The binder covered a surface with two distinct parts: a pair of helical stretches rich in charged side chains, and a short strand running into a loop with backbone groups available for hydrogen bonding. This surface belonged to a DUF3870 domain-containing protein from Sporomusaceae.

Target sequence: MFGPNTICIVGDAKSPQNDAVTHQYGRFSICFVVDKDSGNIITCSSTFAISLTNDFITTIFSNKSLTTDGEIIRVEVENRYFGASQKAIIVAFKDAQKKYNSIKKGIHVQVTE

Starting design, a 92-residue minibinder: SREDLMEMMKRILRRHLEEAGMLEAFPNAKRVVEEAMNDDISDEEQIRDVQDQLEYQAPYLPGGPEYSRRYLRVVREAAREILREHRRRERQ

Computed backbone of the complex, before any changes:
């Protein structure tokens, strides 16, 4: 199972926001299980309904660093995942990068909408 | 500085959107720039992150498929200029 030094960071790709309205459409998310201290990605799972798709993106993300491998990951997604949500995967990952940065600095990470 | 990068991105995005007649899309682009800040990544990666987020959002903007295609073109052009200007400033 996942040890005590791991955290789950949910990266979101959201549609453009209306400041007065709940953000309910165009959402895609990936949960990344990472080593809290290193940022190494142990595994992930997304809101894709299809198990095969989740297995594939896990292959791209596993054993990559949330901090140092951002460009490698982007290139692999662009070259290997040919589906309509390609950009959503990249955006969700970058959101998780930002959240991890905040966690390392002791800055509050918004967990509610 | 990272603040200088953020202000440069906002200025260039605003100008490209205005020239394309899409200035109503700038408040969202401004928010994307401001919310994307991550000082653990390089400035060039930061620029690309902003571009990725804006491109992801294009089909969700009001205006339909033709608007979305034009918006994508505008964002790509702005991102190229932002990258060129950033590299110029790094060389002094």
């Amino acid at each position: 199972m996942f040890g005590p030094n791991t955290i789950c960071i949910v990266g979101d790709a959201k549609s453009p926001q209306n400041d007065a309205v709940t953000h309910q459409y165009g959402r895609f998310s990936i949960c990344f299980v990472v080593d809290k201290d290193s940022g190494n990605i142990i595994t992930c799972s997304s809101t894709f309904a299809i198990s095969l798709t989740n297995d594939f993106i896990t292959t791209i993300f596993s054993n990559k660093s949330l901090t140092t491998d951002g460009e490698i990951i982007r290139v692999e997604v662009e070259n290997r995942y040919f589906g309509a949500s390609q950009k959503a995967i990249i955006v969700a990952f970058k959101d998780a990068q930002k959240k991890y940065n905040s966690i390392k600095k002791g800055i509050h990470v918004q967990v509610t909408e | 500085s990272r603040e200088d990068l953020m202000e440069m991105m906002k200025r260039i995005l605003r100008r490209h959107l205005e020239e394309a007649g899409m200035l109503e899309a700038f408040p969202n682009a401004k928010r994307v720039v401001e919310e994307a800040m991550n000082d653990d990544i390089s400035d060039e990666e930061q620029i690309r992150d902003v571009q990725d987020q804006l491109e992801y959002q294009a089909p969700y903007l009001p205006g339909g498929p033709e608007y979305s295609r034009r918006y994508l073109r505008v964002v790509r052009e702005a991102a190229r200029e932002i990258l060129r200007e950033h590299r110029r400033r790094e060389r002094q």

The binder's third helix made most of the initial contacts. Its E45, R48, D52 and E55 formed salt bridges with the target's K94, E71 and K87, while its Y56, Q57 and Y60 lay along target A13 to P16. Each round mutated the template, meaning the best design so far. All structures and changes in binding described here came from computation, with nothing measured in a lab.

## Round 1: Position 45

Mutating E to F at position 45 sharply reduced predicted binding. The glutamate had formed a salt bridge with target K94, despite lying close to the like-charged E71. With phenylalanine, the binder could not be placed reliably on the target, suggesting that an uncharged ring was a poor match for this polar patch.

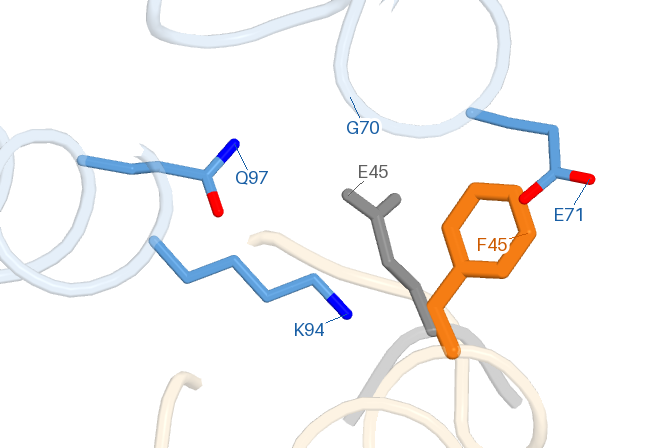
E to F at position 45, with the old side chain in gray, the new one in orange, and target G70, E71, K94 and Q97 in blue. Dashes in these pictures mark polar contacts in a single prediction; the description keeps to bonds found in a majority of the models.

## Round 2: Position 62

Changing P to K at position 62 improved predicted binding. The proline, in the loop after the third helix, had made no consistent contact. Lysine lay along target A20, V21, T22 and H23, hydrogen-bonded to the backbone of D19 and A20, and paired its own backbone with that of V21. Elsewhere, binder D49 gained a salt bridge to target R74.

Lysine offers a backbone NH, which proline lacks, and a long side chain with a hydrogen-bonding tip. Both probably helped it engage the loop. This design became the template.

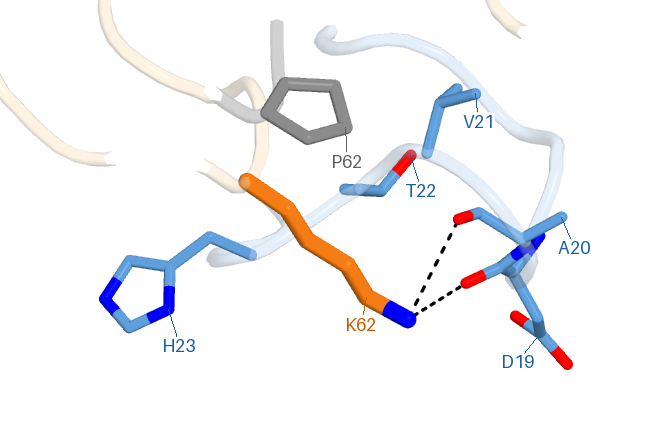
P to K at position 62, beside target residues D19 to H23.

## Round 3: Positions 55 and 57

Together, E to Y at position 55 and Q to L at position 57 were predicted to be strongly deleterious. In the template, E55 formed a salt bridge with target K87, and Q57 hydrogen-bonded to the backbone of target K14 while resting against S15 and P16. Tyrosine lacks the charge and leucine the amide for those bonds, but no dependable complex emerged, and either mutation could have been responsible.

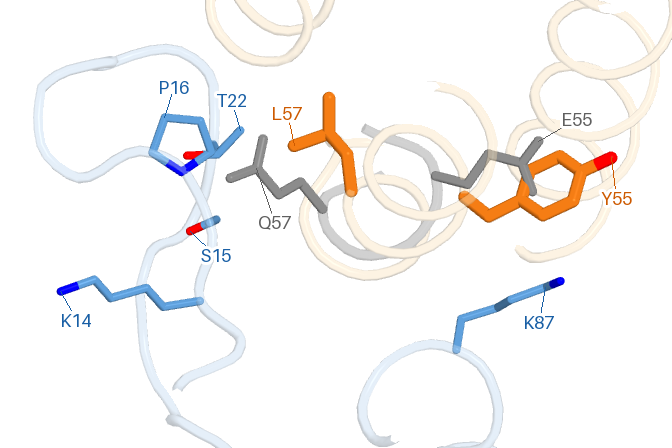
E to Y at position 55 and Q to L at position 57, with target K14, S15, P16 and K87.

## Round 4: Position 53

The mutation Q to S at position 53 was predicted to be beneficial and was carried forward. On the third helix, the glutamine had only grazed target K14 and V91, and serine kept just a faint contact with V91. These contacts did not explain the gain.

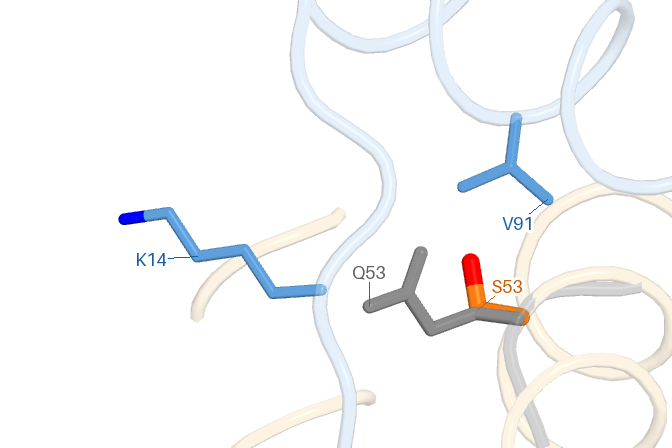
Q to S at position 53, near target K14 and V91.

## Round 5: Positions 37, 49 and 56

This round combined M to Y at position 37, D to E at position 49 and Y to A at position 56, and predicted binding was greatly reduced. Binder Y56 had nestled among target A13, K14, K87, A88 and V91, whereas alanine reached only K87. The new E49 kept its negative charge but lost the salt bridges to target R74 and K94.

Binder Y37 gained a backbone hydrogen bond to target K98, while its neighbors lost their bonds to target N101. Removing the ring at 56 was a plausible cause, though it was not tested alone.

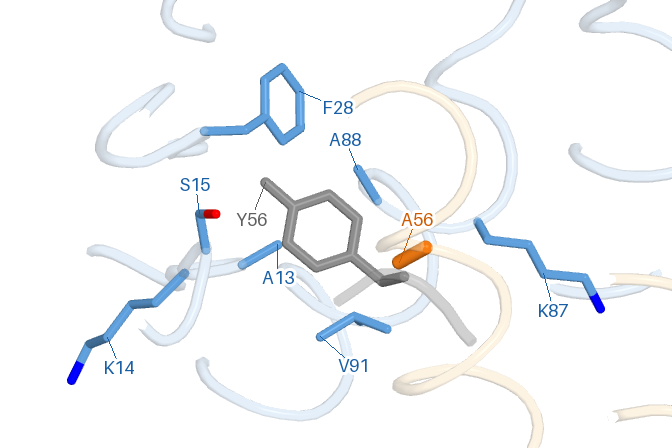
Y to A at position 56, among target A13, K14, K87, A88 and V91.

## Round 6: Positions 25 and 49

Pairing A to I at position 25 with D to Q at position 49 was predicted to be highly deleterious, and left no credible binding mode. A25, on the binder's second helix, had sat at the edge of target V21, and D49 had bridged target R74 and K94. Extra bulk at the first site or lost charge at the second might have accounted for it.

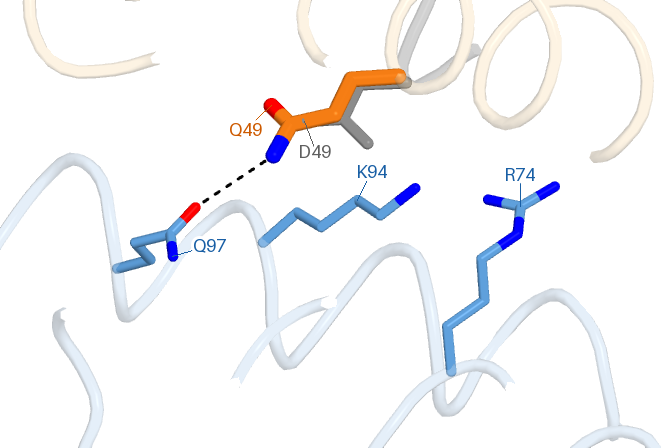
D to Q at position 49, with target R74, K94 and Q97.

## Round 7: Positions 24, 38 and 61

Three mutations, E to L at position 24, N to T at position 38 and L to I at position 61, reduced predicted binding severely. Binder E24 and L61 had both touched target V21, L61 had also met P16, and binder N38 had hydrogen-bonded to target N101. The new complex was too uncertain to show which change mattered.

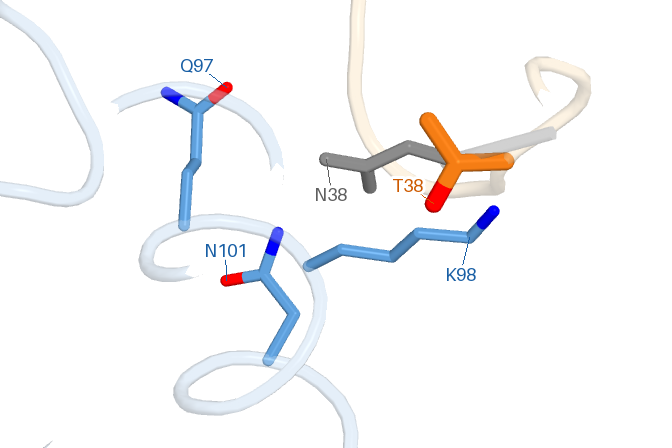
N to T at position 38, near target Q97, K98 and N101.

## Round 8: Positions 49, 57 and 60

With D to G at position 49, Q to D at position 57 and Y to M at position 60, predicted binding was much reduced. Glycine gave up both salt bridges at 49. Binder D57 hydrogen-bonded to target S15 in place of the K14 backbone. Binder Y60 had covered target S15, P16, Q24 and Y25 and made backbone bonds with H23 and Q24, but methionine retained only the S15 contact. All three sites lost interactions, so none could be singled out.

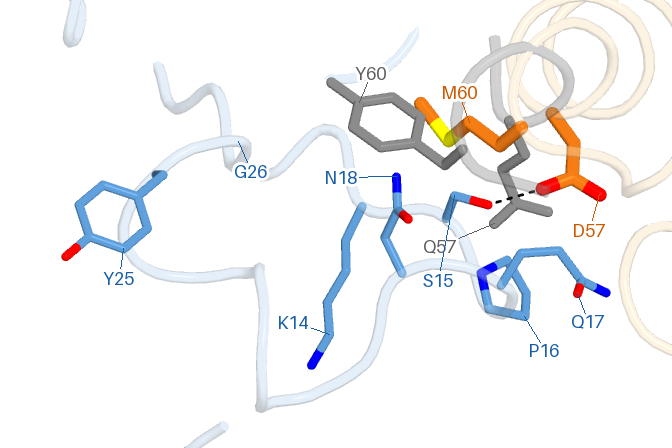
Q to D at position 57 and Y to M at position 60, with target K14, S15, P16 and Y25.

## Round 9: Position 62

On its own, K to G at position 62 was predicted to be strongly deleterious. The lysine's contacts along target D19 to H23 all disappeared, including the backbone pairing with V21. Glycine can make such a bond in principle, so the side chain probably helped hold the backbone in place.

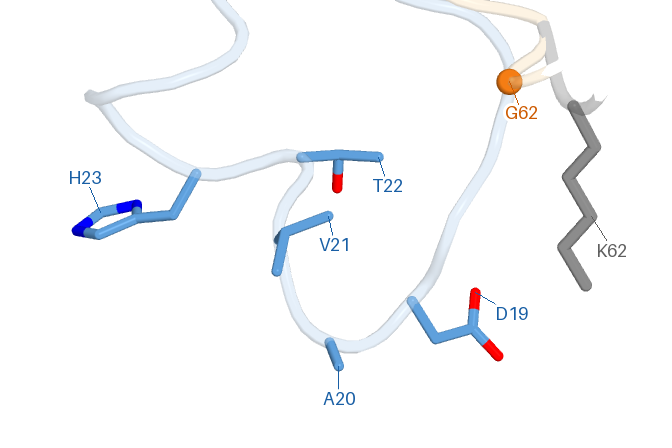
K to G at position 62, alongside the target loop from D19 to H23.

## Round 10: Positions 48 and 61

Introducing R to N at position 48 and L to D at position 61 greatly reduced predicted binding, and the binder's placement became uncertain. R48 had formed a salt bridge with target E71, and L61 had rested on target P16 and V21. The shorter, neutral asparagine could not supply that bridge, and aspartate was likely a poor partner for two nonpolar residues.

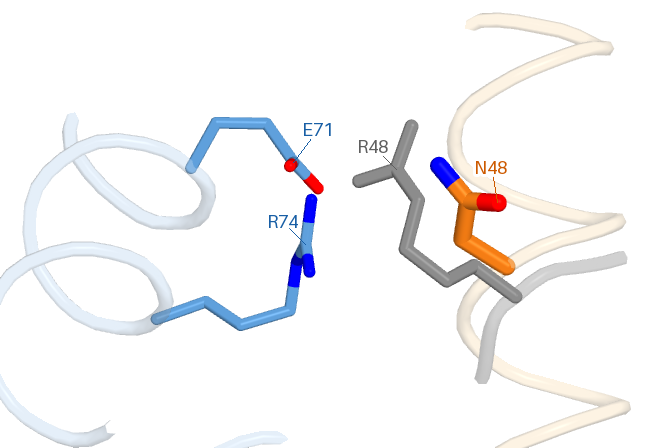
R to N at position 48, with target E71 and R74.

## Round 11: Position 16

After H to Y at position 16, predicted binding was essentially unchanged. Neither residue, on the binder's first helix, made lasting contact with the target, which fit the neutral result. The template kept its histidine.

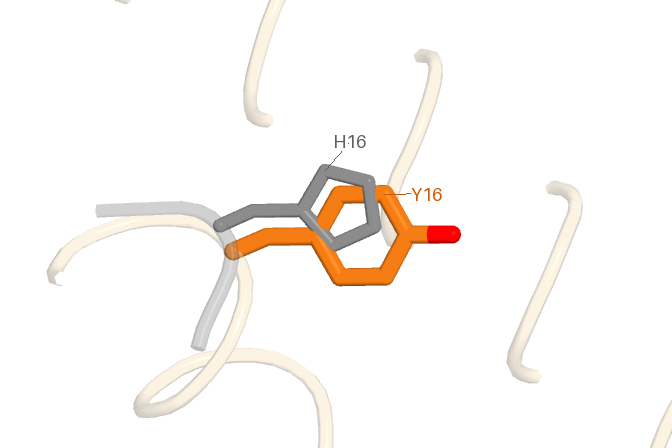
H to Y at position 16, with no target residue near enough to show.

## Round 12: Positions 41 and 56

The combination of I to V at position 41 and Y to F at position 56 improved predicted binding, and both entered the template. In a binder loop, V41 brushed target K94 as well as Q97, which isoleucine had also skimmed. F56 stayed against target A13, K14 and A88, but lacked tyrosine's hydrogen bond to the A13 backbone and its packing with K87 and V91.

The hydroxyl therefore seemed dispensable. The contacts did not reveal why the pair helped, or which mutation contributed more.

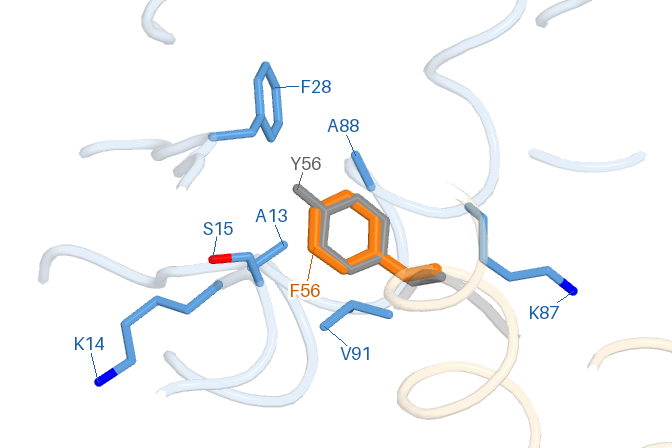
Y to F at position 56, surrounded by target A13, K14, K87, A88 and V91.

## Round 13: Position 61

The single mutation L to N at position 61 was predicted to be highly deleterious. Leucine had lain against target P16 and V21, whereas asparagine found no stable partner. Binder E24 and N28 also lost contact with that pair. The two side chains are similar in size, suggesting that leucine's hydrophobic character helped seat this end of the binder.

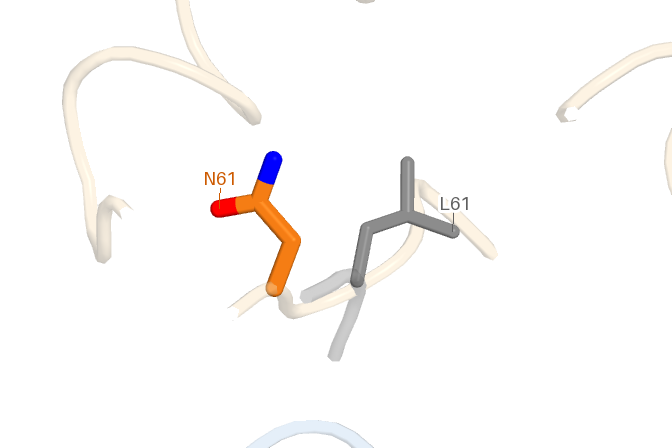
L to N at position 61, with the old binder overlaid on the new pose and no target residue close enough to draw.

## Round 14: Positions 56 and 61

Mutating F to S at position 56 and L to W at position 61 left predicted binding far reduced. Serine touched target K87 but lost A13, K14 and A88. Tryptophan left target P16 and V21 and only skimmed Q17 and D19. One residue may have been too small and the other too large, although their effects could not be separated.

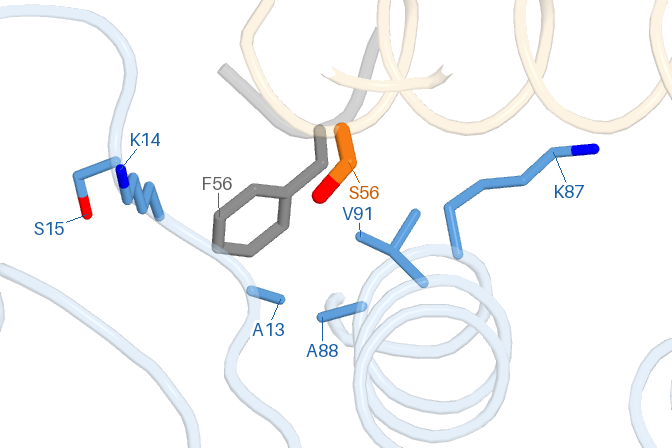
F to S at position 56, with target A13, K14, K87 and A88.

## Round 15: Position 62

Changing K to S at position 62 sharply reduced predicted binding. Serine preserved the backbone bond with target V21, but lost lysine's packing along A20 to H23 and its bonds to the D19 and A20 backbone. Binder Y60 also lost its backbone bond with target Q24. The V21 pairing alone was apparently insufficient, and proline, glycine and serine all lacked lysine's reach.

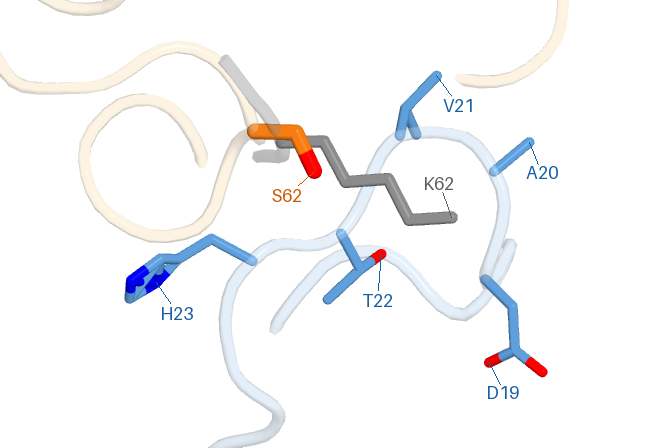
K to S at position 62, next to target D19, A20, V21, T22 and H23.

## Round 16: Position 43

The mutation D to P at position 43 was predicted to be neutral and was not kept. Neither residue engaged the target, though binder N38 lost its hydrogen bond to target N101. Proline often disrupts helices, but was perhaps tolerated because this site lay near the start of the third.

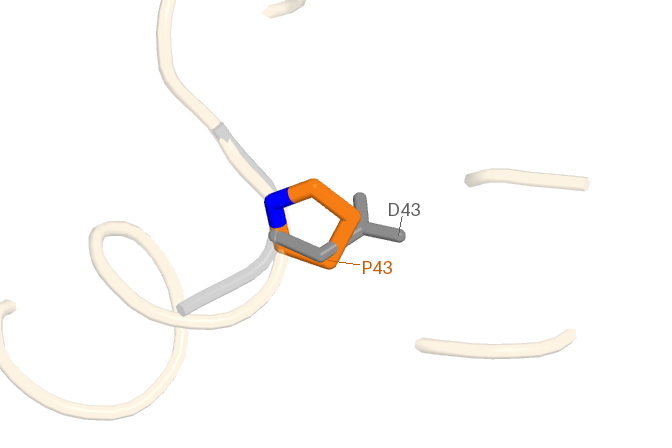
D to P at position 43, with no target residue within drawing range.

## Round 17: Positions 25, 31 and 36

Three mutations in the second helix, A to G at position 25, R to H at position 31 and A to V at position 36, improved predicted binding and were carried forward. Positions 25 and 36 remained in marginal contact with target V21 and K98, respectively, while H31 lost arginine's light touch on target Q17.

In the adjoining binder loop, M37 gained a backbone hydrogen bond to target K98. Binder D40 bonded to target N101 and took over the salt bridge to K105 from binder D39. That adjustment may have helped, but could not be traced to one mutation.

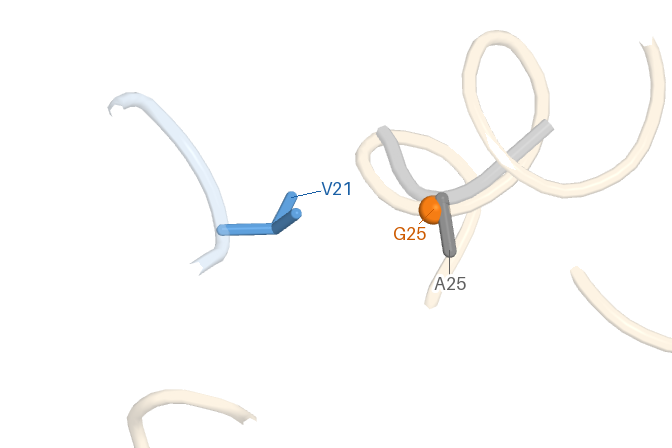
A to G at position 25, beside target V21.

## Round 18: Position 25

Mutating G to R at position 25 was predicted to be strongly deleterious. Where glycine had hardly met the target, arginine leaned on V21 and formed a salt bridge with D19. Binder F56 gained packing too. However, binder E24 and N28 lost target V21 and P16, and binder Q57 lost its bond to the target's K14 backbone. The bulky arginine may have won its contacts by displacing more useful ones.

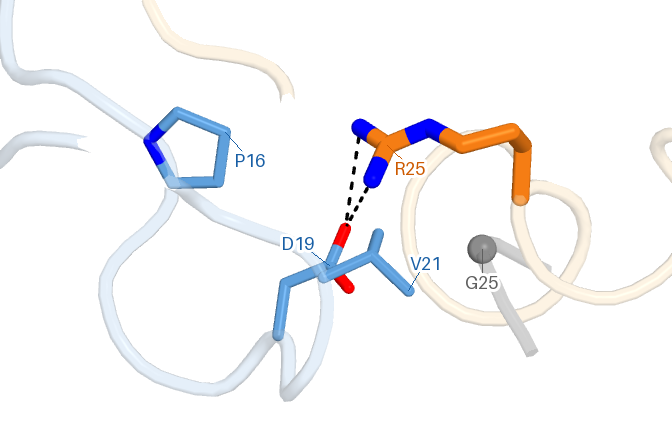
G to R at position 25, with target P16, D19 and V21.

## The final design and what the target wanted

The best design was the template from round 17, with predicted binding greatly improved over the start. It carried G25, H31, V36, V41, S53, F56 and K62.

Final sequence: SREDLMEMMKRILRRHLEEAGMLEGFPNAKHVVEEVMNDDVSDEEQIRDVQDSLEFQAPYLKGGPEYSRRYLRVVREAAREILREHRRRERQ

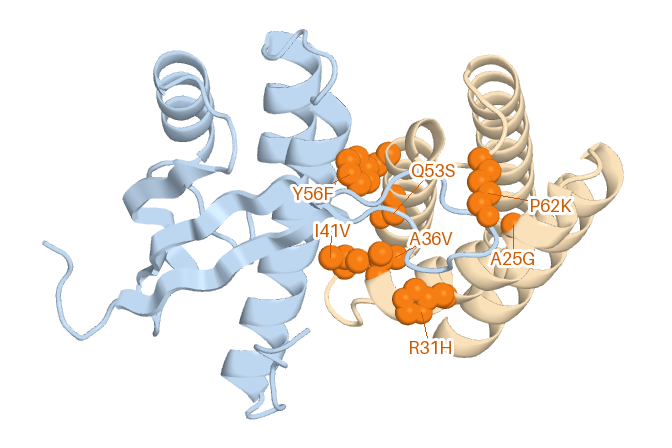
The final complex, with the target in pale blue, the binder in pale orange and side chains that differ from the start as orange spheres.

At the target's loop, the predictions favored a long, hydrogen-bonding lysine at binder position 62 and a hydrophobic leucine at 61, both supported by single mutations. They also favored an aromatic ring at 56 against target A13, K14 and A88, with phenylalanine sufficient. The amide of binder Q57 and the ring of Y60 completed this patch, although the evidence for 56, 57 and 60 came from combined mutations.

Across the target's helices, the favored designs kept complementary charges: binder E45, D49, D52 and E55 facing target R74, K87 and K94, and binder R48 facing E71. Polar residues at binder positions 38 to 40 met target N101 and K105. Small side chains suited binder positions 25 and 53.

The predictions argued against shortening the side chain at 62, making 61 polar, putting a ring at 45 or adding bulk at 25. Less directly, they discouraged altering the aspartate at 49 or removing the ring at 56.